Target, a nitroreductase domain-containing protein from Rhodothermales (possibly a single domain of it): MARAIDDAGTVSGAYATSPCSFVPLGDETRFLVDALRPAGAGRGSWVLVTVRDSGEPGQRHHLRERSLTAAQRVMLALACDGVENAWVEEGVPDAAAFRAAGADLADGVPVGLVWCATG

Starting design, a 65-residue minibinder: NLSSSAFKGPGPSPSFRRSFKRLLKEIREELKKYPPEEREEILKKLDEIEKQRDEAYEESIKAAQ

Co-folded model of the target and the binder:
Amino acid sequence: MARAIDDAGTVSGAYATSPCSFVPLGDETRFLVDALRPAGAGRGSWVLVTVRDSGEPGQRHHLRERSLTAAQRVMLALACDGVENAWVEEGVPDAAAFRAAGADLADGVPVGLVWCATG
Amino acid sequence: NLSSSAFKGPGPSPSFRRSFKRLLKEIREELKKYPPEEREEILKKLDEIEKQRDEAYEESIKAAQ
């Protein structure tokens, strides 16, 4: 059942109609964000949420709003499966920092992070 | 306290809350396509998550006053 929520939000990629992309962070990049882990949190993993760099401020606002809706859908699916998760947007590094650490963001701009508890 | 299976969404943005409520409505409508026994379990979880988010929102509004 949580899969139906995931299908609508798609975690594995960005379709032409998808407002954002979900980028799992590997060991090389998670050090950029581990300090942002929620207080008292145990081991977990990170998913970076990005939107395409449009260059137009009004379009950027709309993409951000739609990306938050997509992220909420993914987070609801995770919560329904019993995976503790949290949204983080304060302190998120910019795209250049992630790319310097080896992340493949294509033309994506970070808008937030999802922390997911392991277990 | 993150030791519980709580959903901790973004802060008290009014536009984000409207988006969250709209999303819950859309998901509840989509669940009508699924067998009733599966639908009931997910609806229960969604109700619990919505309650937690509503409580967190109310607390954040009081803290800002």

The site centred on a target helix bearing L68, T69, Q72, R73, M75, L76, A79 and C80. It also took in the following loop (G82 to E84), a strand (N85 to W87), E89 and the target's first residues, M1 to A4. All structures and changes in binding came from prediction, and none was measured at the bench. Every replacement was made in the binder, on the running best, and each variant was judged against that design. The start had no reliable pose, so its residues had no assignable contacts.

Variant 1 was F16->M/R53->Y, one replacement in each of the binder's two helices. Predicted binding was essentially unchanged. The pose stayed uncertain, and the start remained the running best.

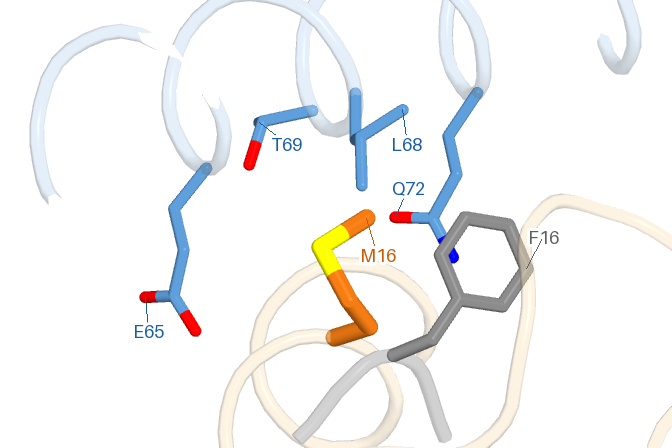
F16->M near target E65, L68, T69 and Q72, with the old side chain in gray, the new one in orange and target residues in blue. Dashes in these pictures mark polar contacts in a single prediction; only those that persist from model to model count as bonds in the text.

Variant 2, L46->F, put an aromatic ring in place of a leucine in the second helix. Computed binding went down. With neither design convincingly docked, contacts could not say why.

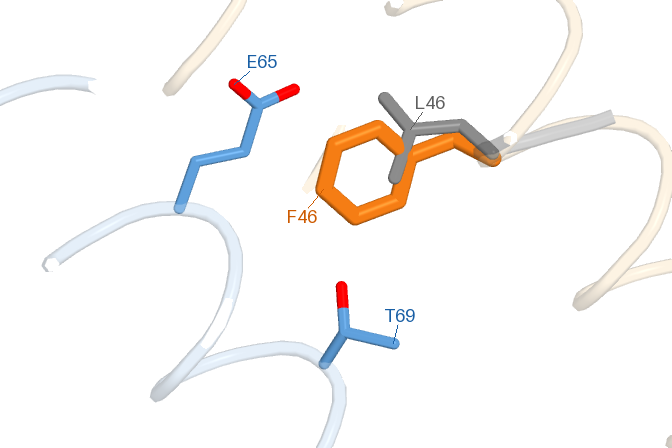
L46->F near target E65 and T69, with the old binder laid onto the new pose.

Variant 3 exchanged two first-helix leucines for other nonpolar residues, L23->M/L31->I. It was expected to be a weaker binder. Although the chemistry was conservative, there was again no dependable pose to interpret.

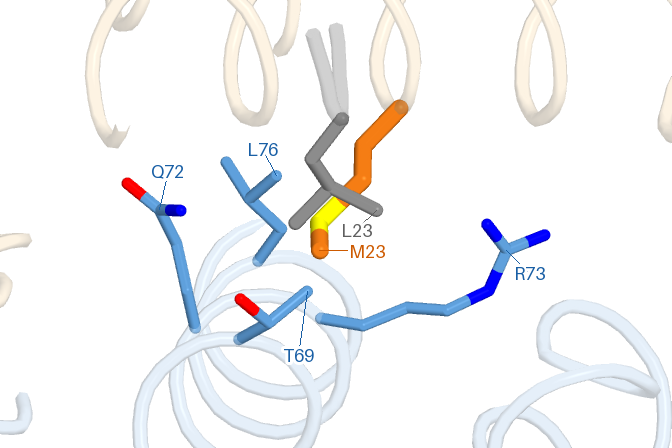
L23->M beside target T69, Q72, R73 and L76.

Variant 4, F20->T/K45->R, traded a first-helix ring for a small polar side chain and kept a positive charge in the second helix. Predicted affinity decreased. The placement was still unresolved, and neither replacement could be singled out.

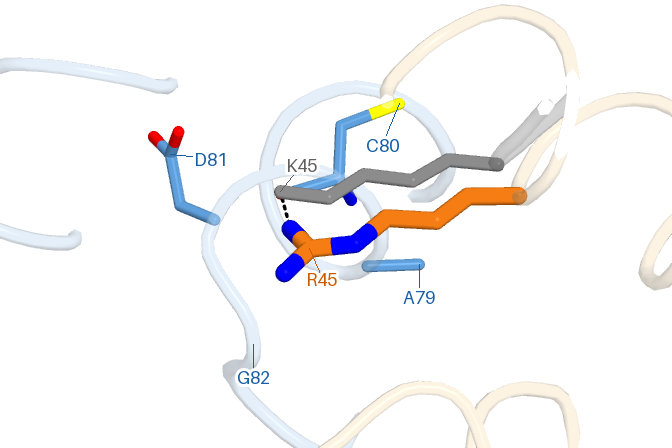
K45->R beside target A79, C80, D81 and G82.

Variant 5 changed the same positions with F20->Y/K45->D, adding a hydroxyl to the ring and reversing the charge. It was predicted to bind more weakly and gave no trustworthy pose, so the start still stood.

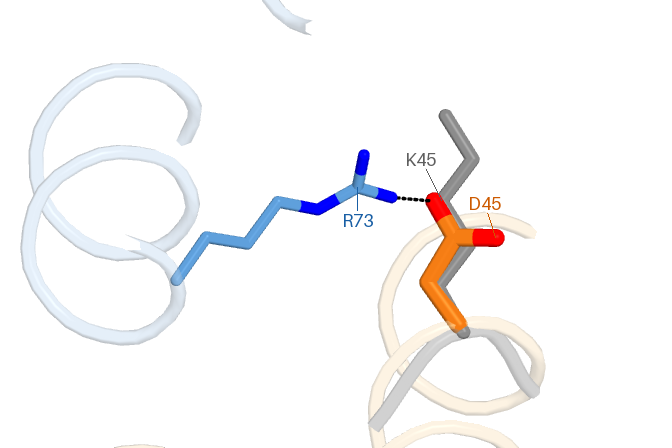
K45->D near target R73, with the old binder laid onto the new pose.

Variant 6 combined S3->N, in the binder's N-terminal loop, with I42->W, in the second helix. Predicted binding was improved, and this became the running best. A defined pose emerged, with W42 resting against target C80 and N3 making no consistent contact. The broad indole plausibly supplied a nonpolar anchor at the end of the target helix, though it was not tested alone.

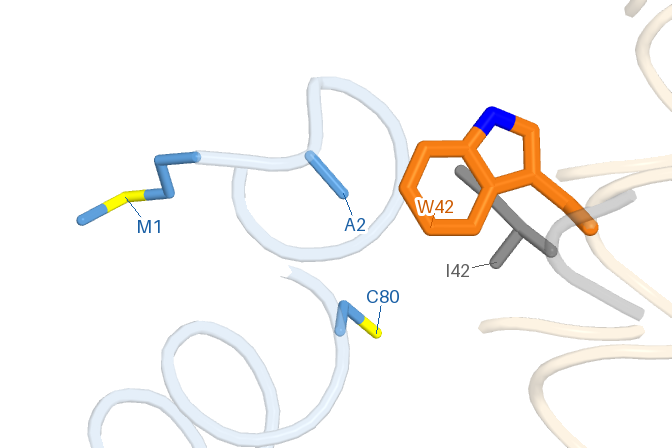
I42->W with target M1, A2 and C80.

Variant 7 was A6->I/S19->N. In the loop, A6 had only grazed target A39, while S19, in the first helix, had hydrogen-bonded to target Q72. Predicted affinity increased, and both replacements were carried forward. I6 lay against target A79, G82, V83 and E84 and formed a backbone hydrogen bond with target N85. N19 packed against target Q72 and hydrogen-bonded to both it and T69. Elsewhere, binder K8 gained a salt bridge to target E84 and the F20 backbone bonded to target Q72, although binder L23 left target L76. The larger hydrophobe may have seated the loop along the strand, and the amide may have bridged the polar pair, but their shares could not be separated.

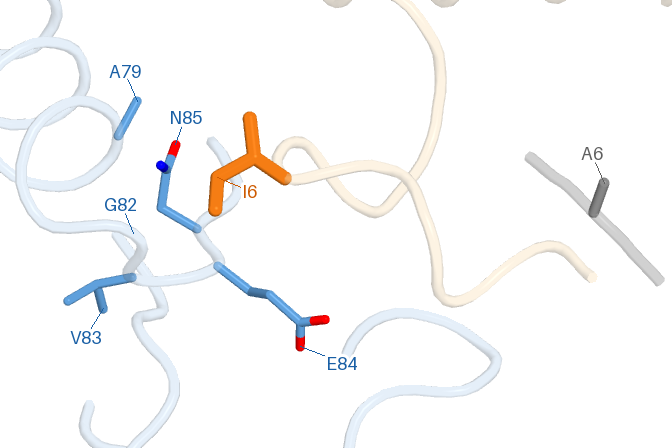
A6->I with target A79, G82, V83, E84 and N85, the old binder laid onto the new pose.

Variant 8 was G9->L/E26->D. The loop glycine had brushed target P38, and E26, in the first helix, had been in faint contact with target A8 and R73. Computed binding fell sharply, and the pose became unreliable. Such light contacts hardly explained the loss. The loop may have needed glycine's backbone freedom, or aspartate, a poorer helix former, may have unsettled the helix.

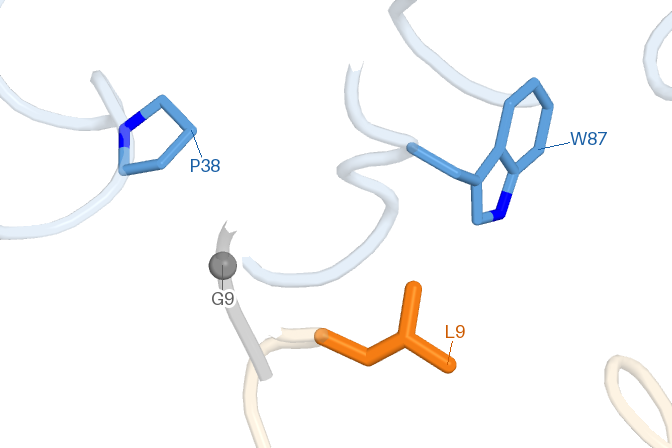
G9->L near target P38 and W87.

Variant 9 was K8->L/K45->R. K8 had packed against target P38 and E84, with a salt bridge to E84 and a backbone hydrogen bond to N85, and K45 had leaned on target C80. The variant was expected to be a weaker binder. L8 kept the packing and reached target W115, but both polar links were gone. R45 scarcely met target C80, and binder L31 lost target A4. Extra nonpolar contact apparently did not make up for these losses.

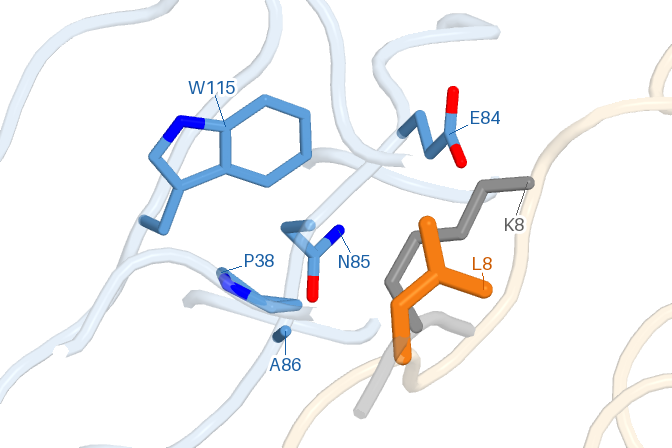
K8->L among target P38, E84, N85, A86 and W115.

Variant 10 was G9->T/I49->V. G9 had sat at the edge of target P38, while I49, in the second helix, had covered target L76, A79 and C80. Predicted binding was reduced. V49 retained the same partners and T9 skimmed target L36 and R37, but the pose shifted. Binder R53 gained a hydrogen bond to target N85, whereas I6 lost target A79 and K8 lost its packing and salt bridge with target E84. Either a stiffer loop or a smaller side chain at 49 could have caused the slip.

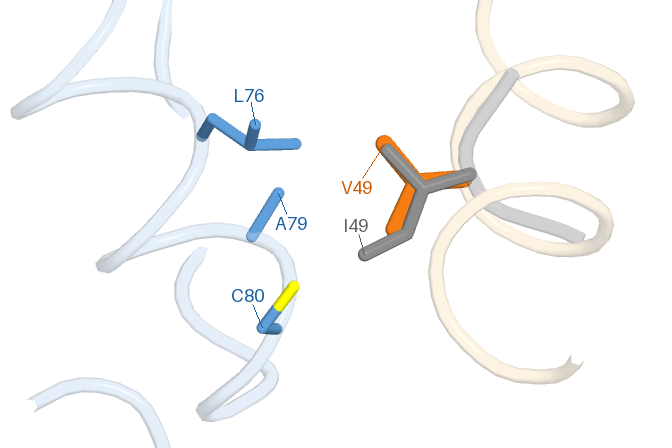
I49->V against target L76, A79 and C80.

Variant 11 was the single replacement F20->M. F20 had packed against target Q72 and hydrogen-bonded to it through the backbone. Predicted affinity decreased steeply, and the binder no longer had a credible placement. Methionine could in principle make the same backbone bond, so the rigid ring probably mattered, perhaps for bracing the binder's helices as well as for touching the target.

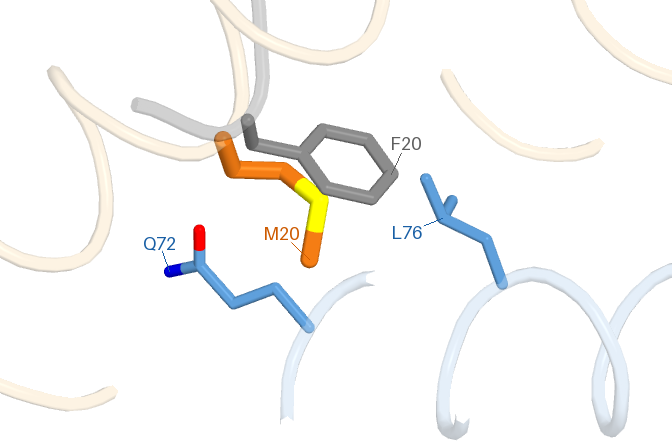
F20->M near target Q72 and L76.

Variant 12 was I27->L/R53->Y. I27, in the first helix, had packed against target A4 and I5, while R53 had only skirted target M75 and N85. It was predicted to bind much more tightly and took over as the running best. L27 now met target L76, and Y53 had no stable partner. Binder E30 was no longer close to the like-charged target D7, and binder L31 left target A4. Better coverage of the hydrophobic L76 and relief of that repulsion were plausible reasons. R53->Y had also been in the neutral variant 1, but that undocked background said little about its role here.

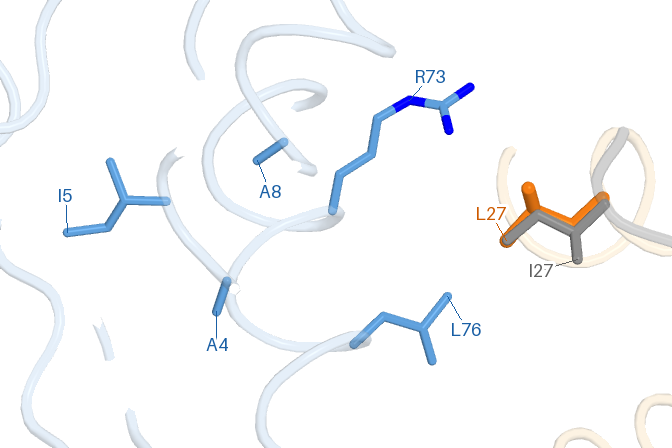
I27->L with target A4, I5, A8, R73 and L76.

Variant 13 was I6->Q/K8->L. I6 had rested on target A79 and G82, and K8 on target P38 and E84, with its salt bridge intact. Both had made backbone hydrogen bonds to target N85. Computed binding went down. Those backbone bonds survived, and L8 touched target P38, A86 and W115, but Q6 lost the packing and the salt bridge disappeared. As in variant 9, leucine seemed a poor trade for a lysine beside a glutamate, though the polar Q6 may have contributed.

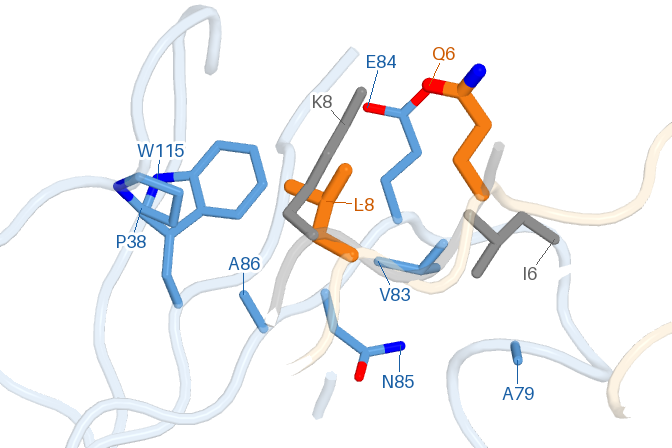
I6->Q/K8->L with target P38, A79, V83, E84, N85, A86 and W115.

Variant 14 altered the first helix with F16->W/L23->R. F16 had nestled among target L68, Q72, M75 and W87, its backbone bonded to Q72, and L23 had lain against target Q72 and R73. The variant was expected to be a far weaker binder, and no firm pose remained. Tryptophan may have overfilled the space, or the new arginine may have been repelled by target R73.

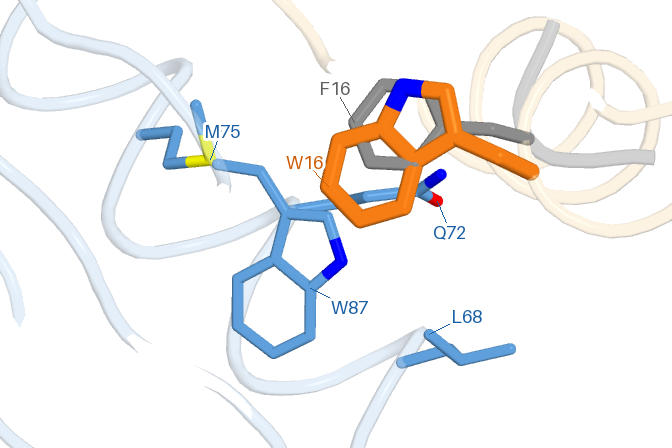
F16->W with target L68, Q72, M75 and W87.

Variant 15 was F20->Y/K45->L. F20 had kept its packing and backbone bond with target Q72, and K45 its contact with target C80. Predicted binding was greatly reduced, leaving the docking uncertain. A hydroxyl may have been unwelcome in nonpolar surroundings. Together with the threonine and methionine results, this suggested a specific fit for phenylalanine, although L45 could have shared the blame.

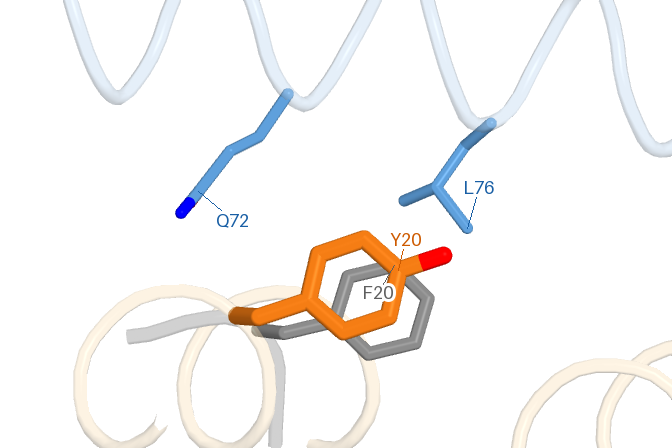
F20->Y near target Q72 and L76.

Variant 16 was G9->E/L23->Q. The G9 backbone had by then been hydrogen-bonded to target W87, and L23 had still rested on target Q72 and R73. It was predicted to bind far more weakly, with no dependable pose. Glutamate may have disturbed the loop's pairing with the strand, and glutamine removed a nonpolar surface from the helix. Neither effect was isolated.

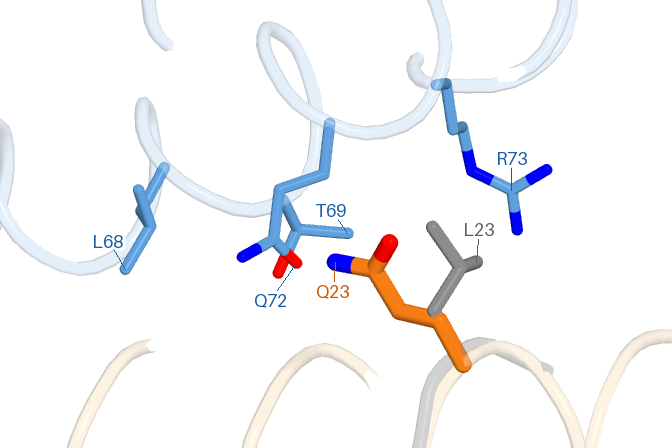
L23->Q near target L68, T69, Q72 and R73, with the variant laid onto the earlier design's pose.

Variant 17 was L24->M alone, at a first-helix position that had packed against target L76. Predicted affinity increased, and the replacement was kept. M24 held the same partner, but the loop rearranged. Binder F7 moved from target A79 and N85 to L76, while K8 left target P38, packed against A86 and gained a backbone hydrogen bond to W87. The flexible methionine probably helped indirectly, letting F7 settle and the loop pair further along the strand.

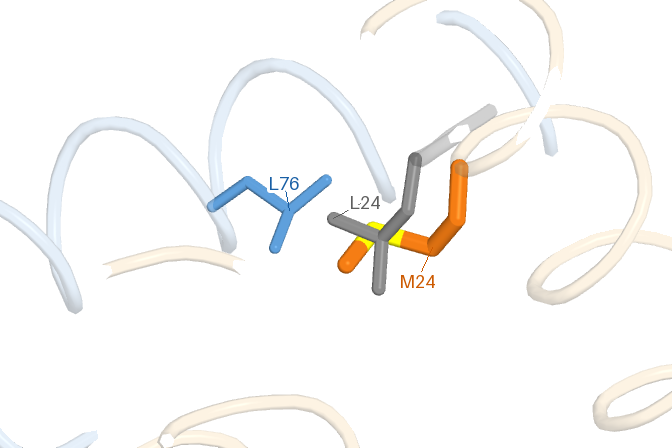
L24->M against target L76.

The overall best was variant 17, carrying S3->N/A6->I/S19->N/L24->M/I27->L/I42->W/R53->Y. It had a confidently modelled interface and was predicted to bind much more tightly than the start.

Final design: NLNSSIFKGPGPSPSFRRNFKRLMKELREELKKYPPEEREEWLKKLDEIEKQYDEAYEESIKAAQ

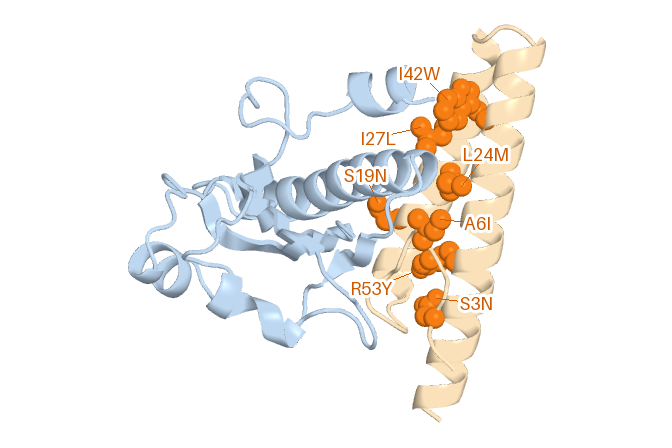
The final complex, with the target in pale blue, the binder in pale orange and side chains that differ from the start as orange spheres.

Taken together, the predictions favored nonpolar cover over the target helix. Binder F7, F20, L23, M24 and I49 surrounded target L76, and W42, K45 and I49 covered target C80. Leucine at 27 came with the largest gain. Binder F16 fitted among target L68, Q72 and W87, while the polar target T69 and Q72 were matched by the amide of N19. Along the target strand, the models favored a loop that made backbone hydrogen bonds to N85 and W87, with a branched hydrophobe at binder position 6, a lysine at 8 to pair with target E84, and glycine at 9.

The clearest thing to avoid was replacing binder F20, where methionine alone sharply lowered predicted binding. On the weaker evidence of paired replacements, the predictions also disfavored a side chain at 9, leucine at 8, polar or charged residues at 6 and 23, tryptophan at 16, a smaller residue at 49 and exchanging K45.